# Mutating an antibody Fv against a DUF6894 protein

Our target was a DUF6894 family protein from Methylobacterium: MPRFFFDTFDGLVVFDDEGTDLPDRAAARRHAHRALSDMMQSAPDRGSSVQFRADVRDAQNRRIMTATISFAIDETD

We began with this Fv, its heavy (HC) and light (LC) chains each numbered sequentially: VH: QVQLQQSGPELVRPGVSVKISCKGSGYTFTDYWIHWVKQSHAESLEWIGVIRPRYGFTNYNQKFKDKATMTVDISSSTAYLELARLTSEDSAIYYCARGTIPLFGFRYWGQGTLVTVSS VL: DIVMTQTPKFLLVSAGDKVTITCKASQSIDKYLTWYQQKPGQSPKLLIYYASVRAAGVPDRFTGSGYGTDFTFTISTVQAEDLAVYFCQQDDELPATFGGGTKVEIK

Structure prediction before any mutation:
């Protein structure tokens, strides 16, 4: 079963030294999306804009995908 | 080796507060989230909430929002769970557990802290 | 909150029997389901994550399957040391929620 590594950025970088066994690249893609959602659900409610990133590396240490989520709140009144 | 070491058992009277500690070792404490889980009996597990040590951000289960307060001390790599205004319904084993991002269940658990509220 | 309905609540089996435990989620959780084993006096131990991925060191007799709302955990040939309470947990969204547990006893 291939192993993938999920480096996350939520203002500071966290390198994944442990990795996770997943069946394929499609599972890794769903997992990167989930990492962004988890970070959003747990993000501080302090700013008007937030950006999170997840980089996926394979067992050969190659970056195979990059996922980013961002939002901004503009209070118009 | 990753370890979560919790504080010892507590025997307390109703109406007081208790503060449970969870010391993480064998990993970079600020890189992982700490979750708290209540076990009231052998077949009852409830998620209390999660704290992100780096920022102190918390997400509480609504059920525990007025009961539990989660904090961290980064310098000692220790997470805390404070339970307020204790009643007999708060008697349980309380676990800390380390979560990943994304979460794939809890691979590492503390040994549990028994809280007994005597009437 | 996502409700996890776990069945059965209790199993009394002989060594060598097949054990089957099911969990049903109140809404789709994709494959974000974890199975734990809790032996008497111990903390829960993660056996299976992502519905079917066995954690390192977990014997092949433990398997998981399912997608969406219906999930199954199986012990193909139960052994005496498998006496425990087994839990499912969804980790698709917060609050994380657990099944009611299945107590497995060996006669």
């Amino acid at each position: 079963m291939p192993r993938f590594f999920f480096d996350t950025f939520d203002g500071l970088v966290v390198f994944d030294d442990e990795g996770t066994d997943l069946p394929d690249r499609a599972a890794a893609r769903r997992h990167a999306h989930r990492a962004l959602s988890d970070m959003m659900q747990s993000a501080p409610d302090r700013g008007s804009s937030v950006q999170f990133r997840a980089d996926v590396r394979d067992a050969q240490n190659r970056r195979i995908m990059t996922a980013t989520i961002s939002f901004a709140i503009d209070e118009t009144d | 080796q990753v370890q979560l070491q919790q504080s010892g058992p507590e025997l307390v009277r109703p109406g007081v507060s208790v503060k449970i500690s969870c010391k993480g070792s064998g990993y970079t404490f600020t890189d992982y989230w700490i979750h708290w889980v209540k076990q009231s009996h052998a077949e009852s597990l409830e998620w209390i909430g999660v704290i992100r040590p780096r920022y102190g951000f918390t997400n509480y289960n609504q059920k525990f929002k007025d009961k539990a307060t989660m904090t961290v001390d980064i310098s000692s790599s220790t997470a805390y769970l404070e339970l307020a205004r204790l009643t007999s319904e708060d008697s349980a084993i309380y676990y800390c557990a380390r979560g990943t991002i994304p979460l794939f269940g809890f691979r590492y658990w503390g040994q549990g802290t028994l809280v007994t509220v005597s009437s | 909150d996502i409700v996890m309905t776990q069945t059965p609540k209790f199993l009394l089996v002989s060594a060598g029997d097949k054990v089957t435990i099911t969990c049903k989620a109140s809404q789709s959780i994709d494959k974000y389901l974890t199975w734990y084993q809790q032996k008497p006096g111990q903390s829960p131990k993660l056996l299976i994550y992502y519905a079917s991925v066995r954690a390192a060191g977990v014997p092949d007799r433990f398997t998981g399957s399912g997608y969406g709302t219906d999930f199954t955990f199986t012990i193909s040939t139960v052994q005496a040391e498998d006496l425990a309470v087994y839990f499912c947990q969804q980790d698709d969204e917060l609050p994380a929620t657990f099944g009611g547990g299945t107590k497995v006893e060996i006669k």

Every structure and binding effect described here was predicted by computation, not measured.

## Round 1

The first mutations were HC F57L, HC F104V and LC Y49N. HC F57 lay against target A43 and P44, and HC F104 against target T20 and H31. LC Y49 touched target T20 and hydrogen-bonded to the backbone of target D21.

The result was a far poorer predicted binder. It could not be placed reliably on the target, so no contacts explained the loss. The starting design remained the current lead.

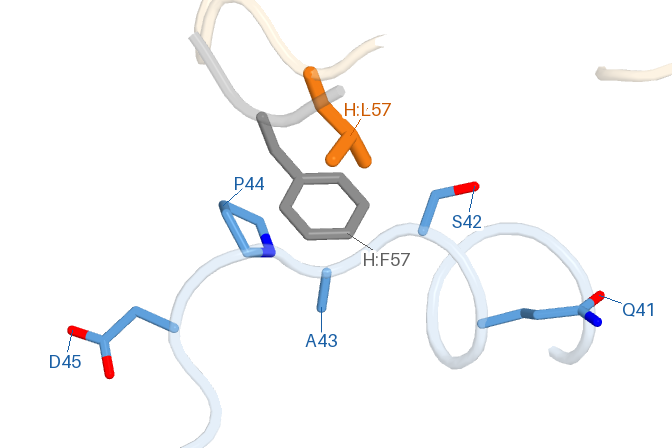
HC F57L beside target Q41 through D45, with the old side chain gray, the new one orange and the target blue. Only one of the repeated predictions is pictured each time, with dashes for its possible hydrogen bonds; some don't hold up in repeat predictions, and the text doesn't count them.

## Round 2

Next came HC W33S, HC R54V and LC D91K. HC W33 covered target D38, M39 and S42, HC R54 touched target L12, and LC D91 made a backbone hydrogen bond to target R34.

The modelled interface deteriorated sharply, leaving no dependable arrangement. A lysine near target R34 may have caused charge repulsion, though it was not tested alone.

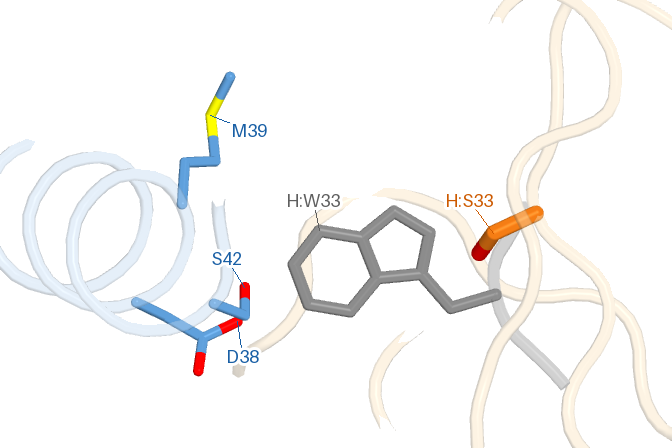
HC W33S with target D38, M39 and S42.

## Round 3

This round combined HC F57W, R98H and I101L. The phenylalanine rested on target A43 and P44, the arginine formed a salt bridge with target E18, and the isoleucine grazed target T8 and A35.

Together they were predicted to be harmful, and the geometry became uncertain. Histidine, shorter and mostly neutral, probably could not maintain the salt bridge.

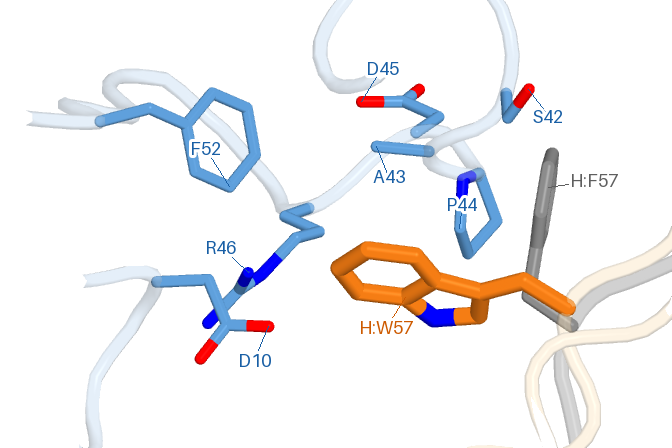
HC F57W near target D10, A43, P44 and R46.

## Round 4

HC R52L and HC R98D replaced the salt-bridge partners of target D10 and E18, respectively. LC Y50F altered a ring that contacted target L22, P23 and A27 and hydrogen-bonded to target R30.

This set was expected to reduce affinity greatly. No convincing complex emerged, plausibly because two acidic sites lost their partners and target E18 was offered another acid.

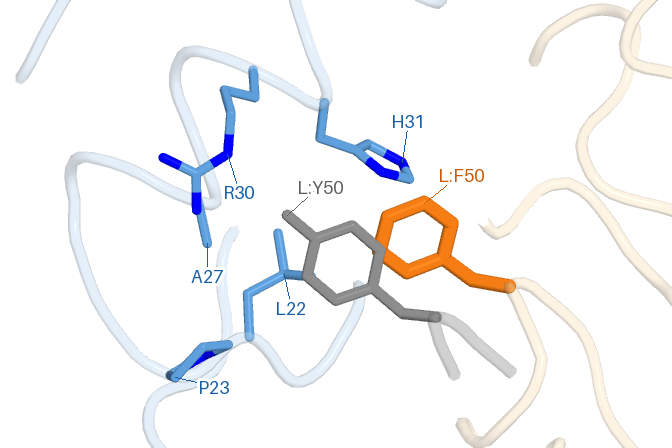
LC Y50F among target L22, P23, A27, R30 and H31.

## Round 5

What about LC D91S with LC L94I? The aspartate had its backbone hydrogen bond to target R34, while the leucine only brushed target Q41 and S42.

The pair gave a poorer predicted binder, with its placement unresolved. Losing a negative charge near target R34 may have contributed.

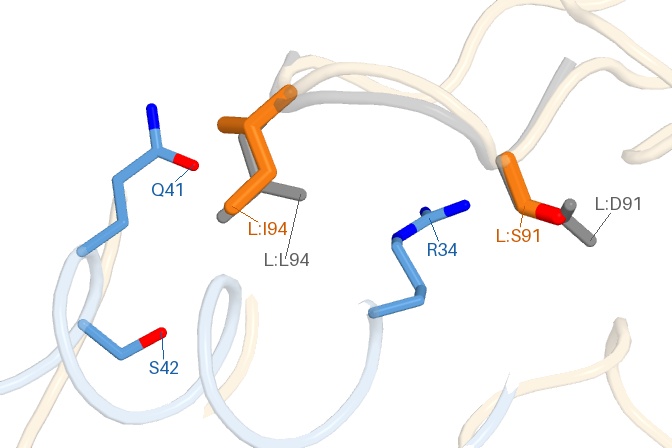
LC L94I and D91S with target R34, Q41 and S42.

## Round 6

HC Y55E changed a tyrosine that touched and hydrogen-bonded to target D10. Alongside it, HC F104H changed the ring against target T20 and H31.

These mutations were predicted to be very harmful. The new contacts could not be trusted, but glutamate facing target D10 suggested repulsion.

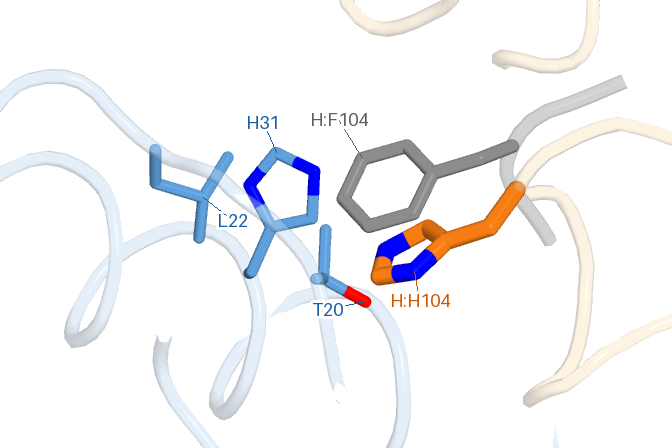
HC F104H beside target T20, L22 and H31.

## Round 7

HC F57Y added a hydroxyl beside target A43 and P44, and HC P102A replaced a proline nestled against target H31, R34 and A35.

The pair was predicted to be harmless, without enough benefit to be kept. HC Y57 preserved the packing and hydrogen-bonded to target R46. HC A102 touched target F6 and H31, with a backbone hydrogen bond to the latter, while HC W33 lost target S42. Gains and losses apparently balanced.

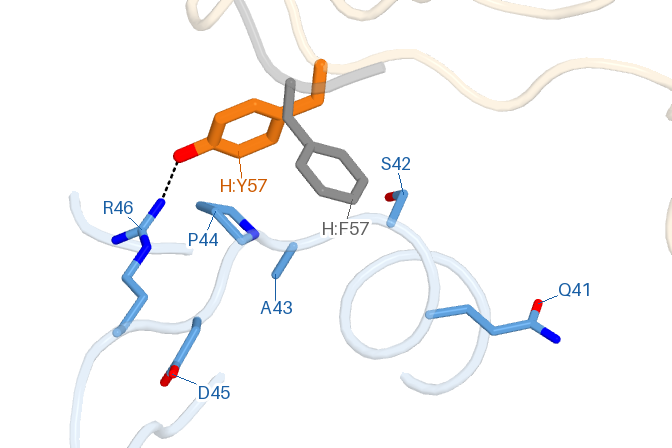
HC F57Y alongside target Q41 through R46.

## Round 8

HC F57I again changed the neighbor of target A43 and P44. It came with HC L103K, at a residue whose backbone hydrogen-bonded to target D38.

Expected affinity hardly moved, and the current lead stayed. HC I57 kept both contacts. Salt bridges joined HC K103 to target D38 and HC R54 to target D10, and HC Y55 reached target P44. Perhaps offsetting this, HC W33 lost target M39 and LC D91 lost its bond to target R34.

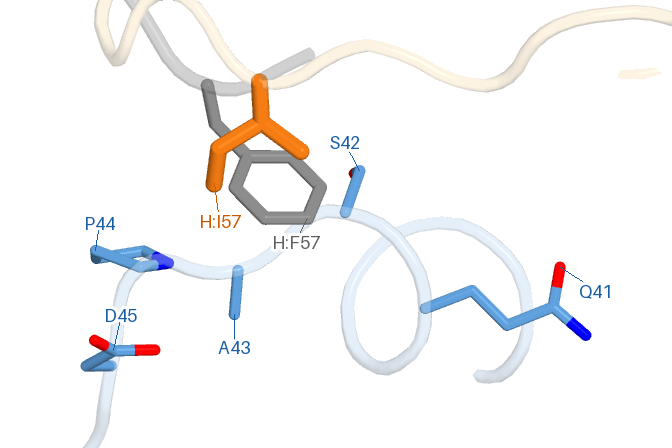
HC F57I alongside target Q41 through D45.

## Round 9

Two tyrosines changed in HC Y55T and LC Y50Q. The first had engaged target D10, and the second target L22, P23, A27 and R30.

The modelled interface deteriorated severely, with no settled binding mode. Both replacements could still form hydrogen bonds, so the reach or flat surface of one or both rings probably mattered.

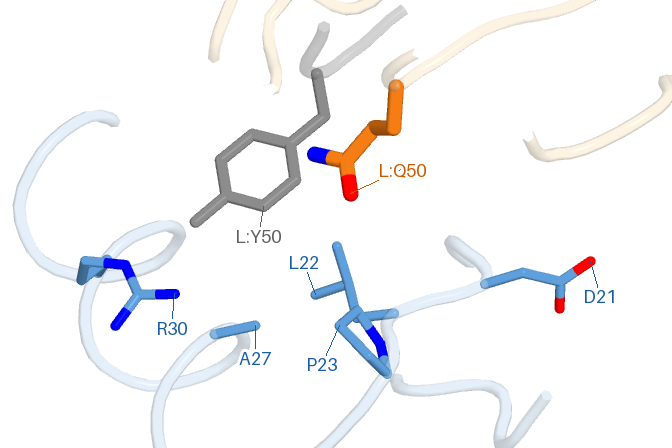
LC Y50Q with target D21, L22, P23, A27 and R30.

## Round 10

HC F57Y and HC P102A returned, now with LC Y32W. HC F57 touched target A43 and P44, and HC P102 target H31, R34 and A35. LC Y32 leaned on target R34 and hydrogen-bonded to the backbone of target R30.

This was a far better predicted binder, and it became the current lead. HC Y57 kept the packing, HC A102 met target F6, and LC W32 lay against target H31 and R34 without the hydrogen bond. Only the tryptophan distinguished this design from round 7, so it earned the credit in this background, probably by covering more of the target helix.

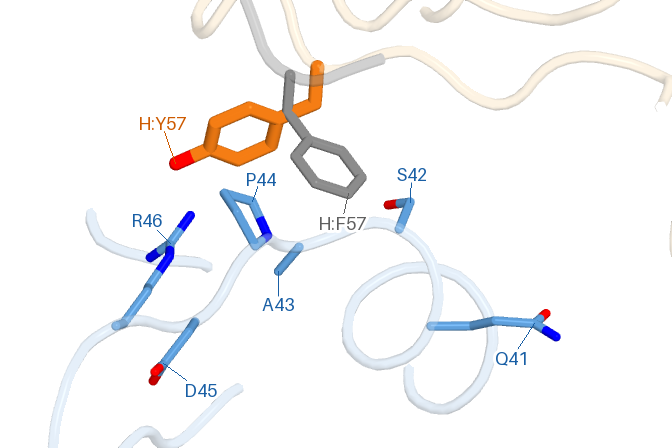
HC F57Y near target Q41 through R46.

## Round 11

HC Y57F and LC W32Y restored the original rings, at target A43 and P44 and at target H31 and R34, respectively. LC D92Y also replaced an aspartate that skimmed target R34.

A large reduction in affinity was expected, and the complex was poorly defined. Given round 10, losing the tryptophan was the likeliest cause.

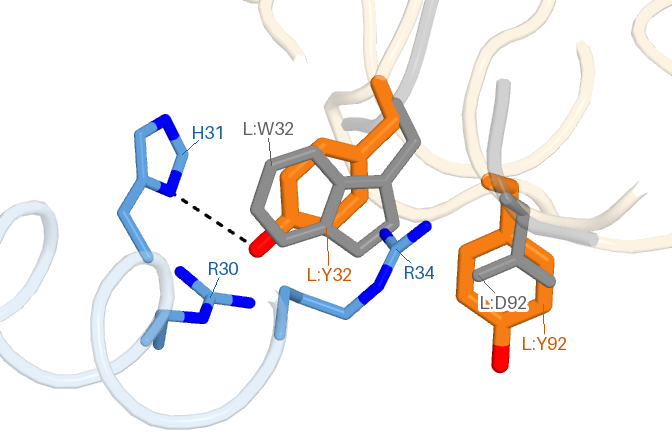
LC W32Y and D92Y beside target R30, H31 and R34.

## Round 12

Here the mutations were HC R52L and LC Y50N. In the current lead, the arginine paired with target D10 and hydrogen-bonded to target S42, but sat near positively charged target R46. The tyrosine touched target A27 and H31 and hydrogen-bonded to target R30.

The combination was predicted to be strongly harmful and gave no credible placement. Lost charge pairing, lost ring packing or both could have been responsible.

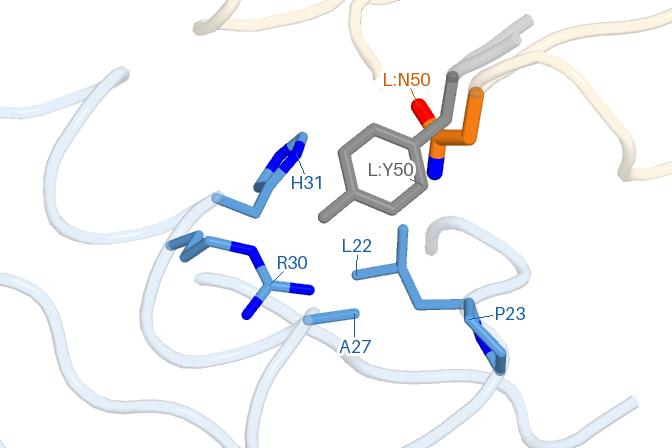
LC Y50N among target L22, P23, A27, R30 and H31.

## Round 13

HC W33P removed the ring over target D38, M39 and S42. HC R52K shortened the side chain bonded to target D10 and S42.

The modelled interface improved, and both mutations entered the current lead. HC P33 made no lasting target contact. HC K52 formed a salt bridge with target D38 and still bonded to target S42. HC Y57 shifted from target P44 to S42, HC Y55 picked up target P44, and LC Y49 packed against target D21. Removing the ring may have let lysine reach target D38, away from target R46, but neither mutation was isolated.

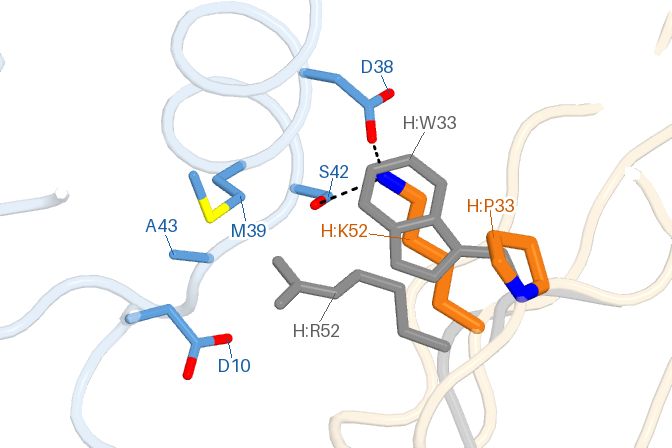
HC R52K and W33P with target D10, D38, M39, S42 and A43.

## Round 14

HC K52R put arginine back at the contact with target D38 and S42, while HC F104T removed a ring touching target T20, L22 and H31.

The modelled interface held about level, so neither was adopted. HC R52 kept lysine's contacts, and HC T104 only grazed target T20 and H31. HC Y55 lost target D10 and P44, while HC Y57 gained target A43. Apparently either positive residue served, and the HC F104 ring was dispensable.

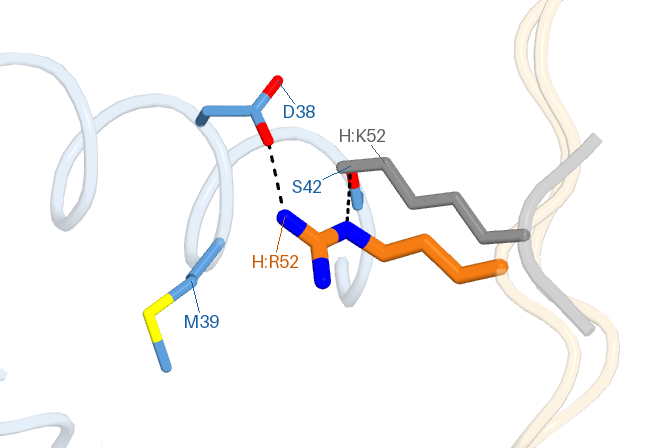
HC K52R with target D38, M39 and S42.

## Round 15

HC F104T, replacing that same ring at target T20, L22 and H31, was now paired with LC D92Y, at the edge of target R34.

These mutations were expected to enhance affinity, and both were kept. Yet HC T104 scarcely reached target T20 and H31, LC Y92 only brushed target R34, and LC Y49 lost its packing against target D21. The contacts did not explain the gain.

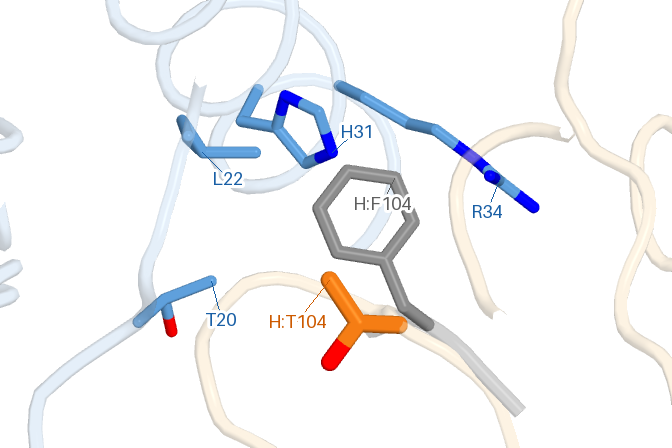
HC F104T near target T20, L22, H31 and R34.

## What the predictions favored

The best design, a far better predicted binder than the start, carried HC W33P, R52K, F57Y, P102A and F104T with LC Y32W and D92Y: VH: QVQLQQSGPELVRPGVSVKISCKGSGYTFTDYPIHWVKQSHAESLEWIGVIKPRYGYTNYNQKFKDKATMTVDISSSTAYLELARLTSEDSAIYYCARGTIALTGFRYWGQGTLVTVSS VL: DIVMTQTPKFLLVSAGDKVTITCKASQSIDKWLTWYQQKPGQSPKLLIYYASVRAAGVPDRFTGSGYGTDFTFTISTVQAEDLAVYFCQQDYELPATFGGGTKVEIK

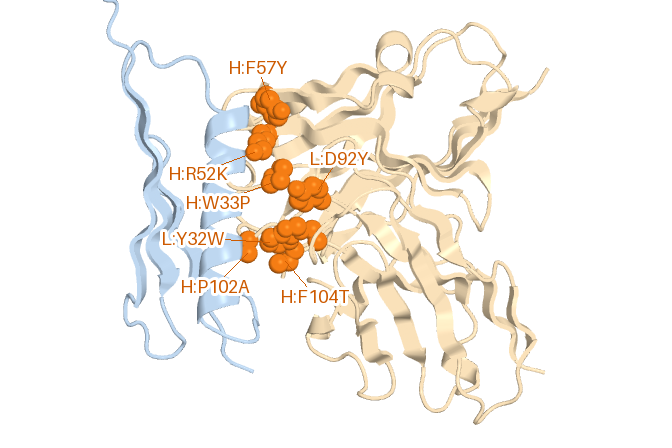
The final complex, with the target pale blue, the binder pale orange and the mutated side chains as orange spheres.

So what did this target want? The predictions favored complementary charges: positive residues at HC 52, 54 and 98 facing target D38, D10 and E18, and aspartate at LC 91 facing target R34.

They also favored well-placed aromatic rings. The clearest case was tryptophan at LC 32, against target H31 and R34. Tyrosines combined packing with hydrogen bonds, from HC 55 to target D10, LC 49 to target D21 and LC 50 to target R30. Bulk was not needed everywhere, since the best design had proline at HC 33, alanine at HC 102 and threonine at HC 104.

The predictions argued against neutralizing or reversing those charges, or shrinking the rings at HC 55, LC 32 and LC 50, although most of that evidence came from mutations made together.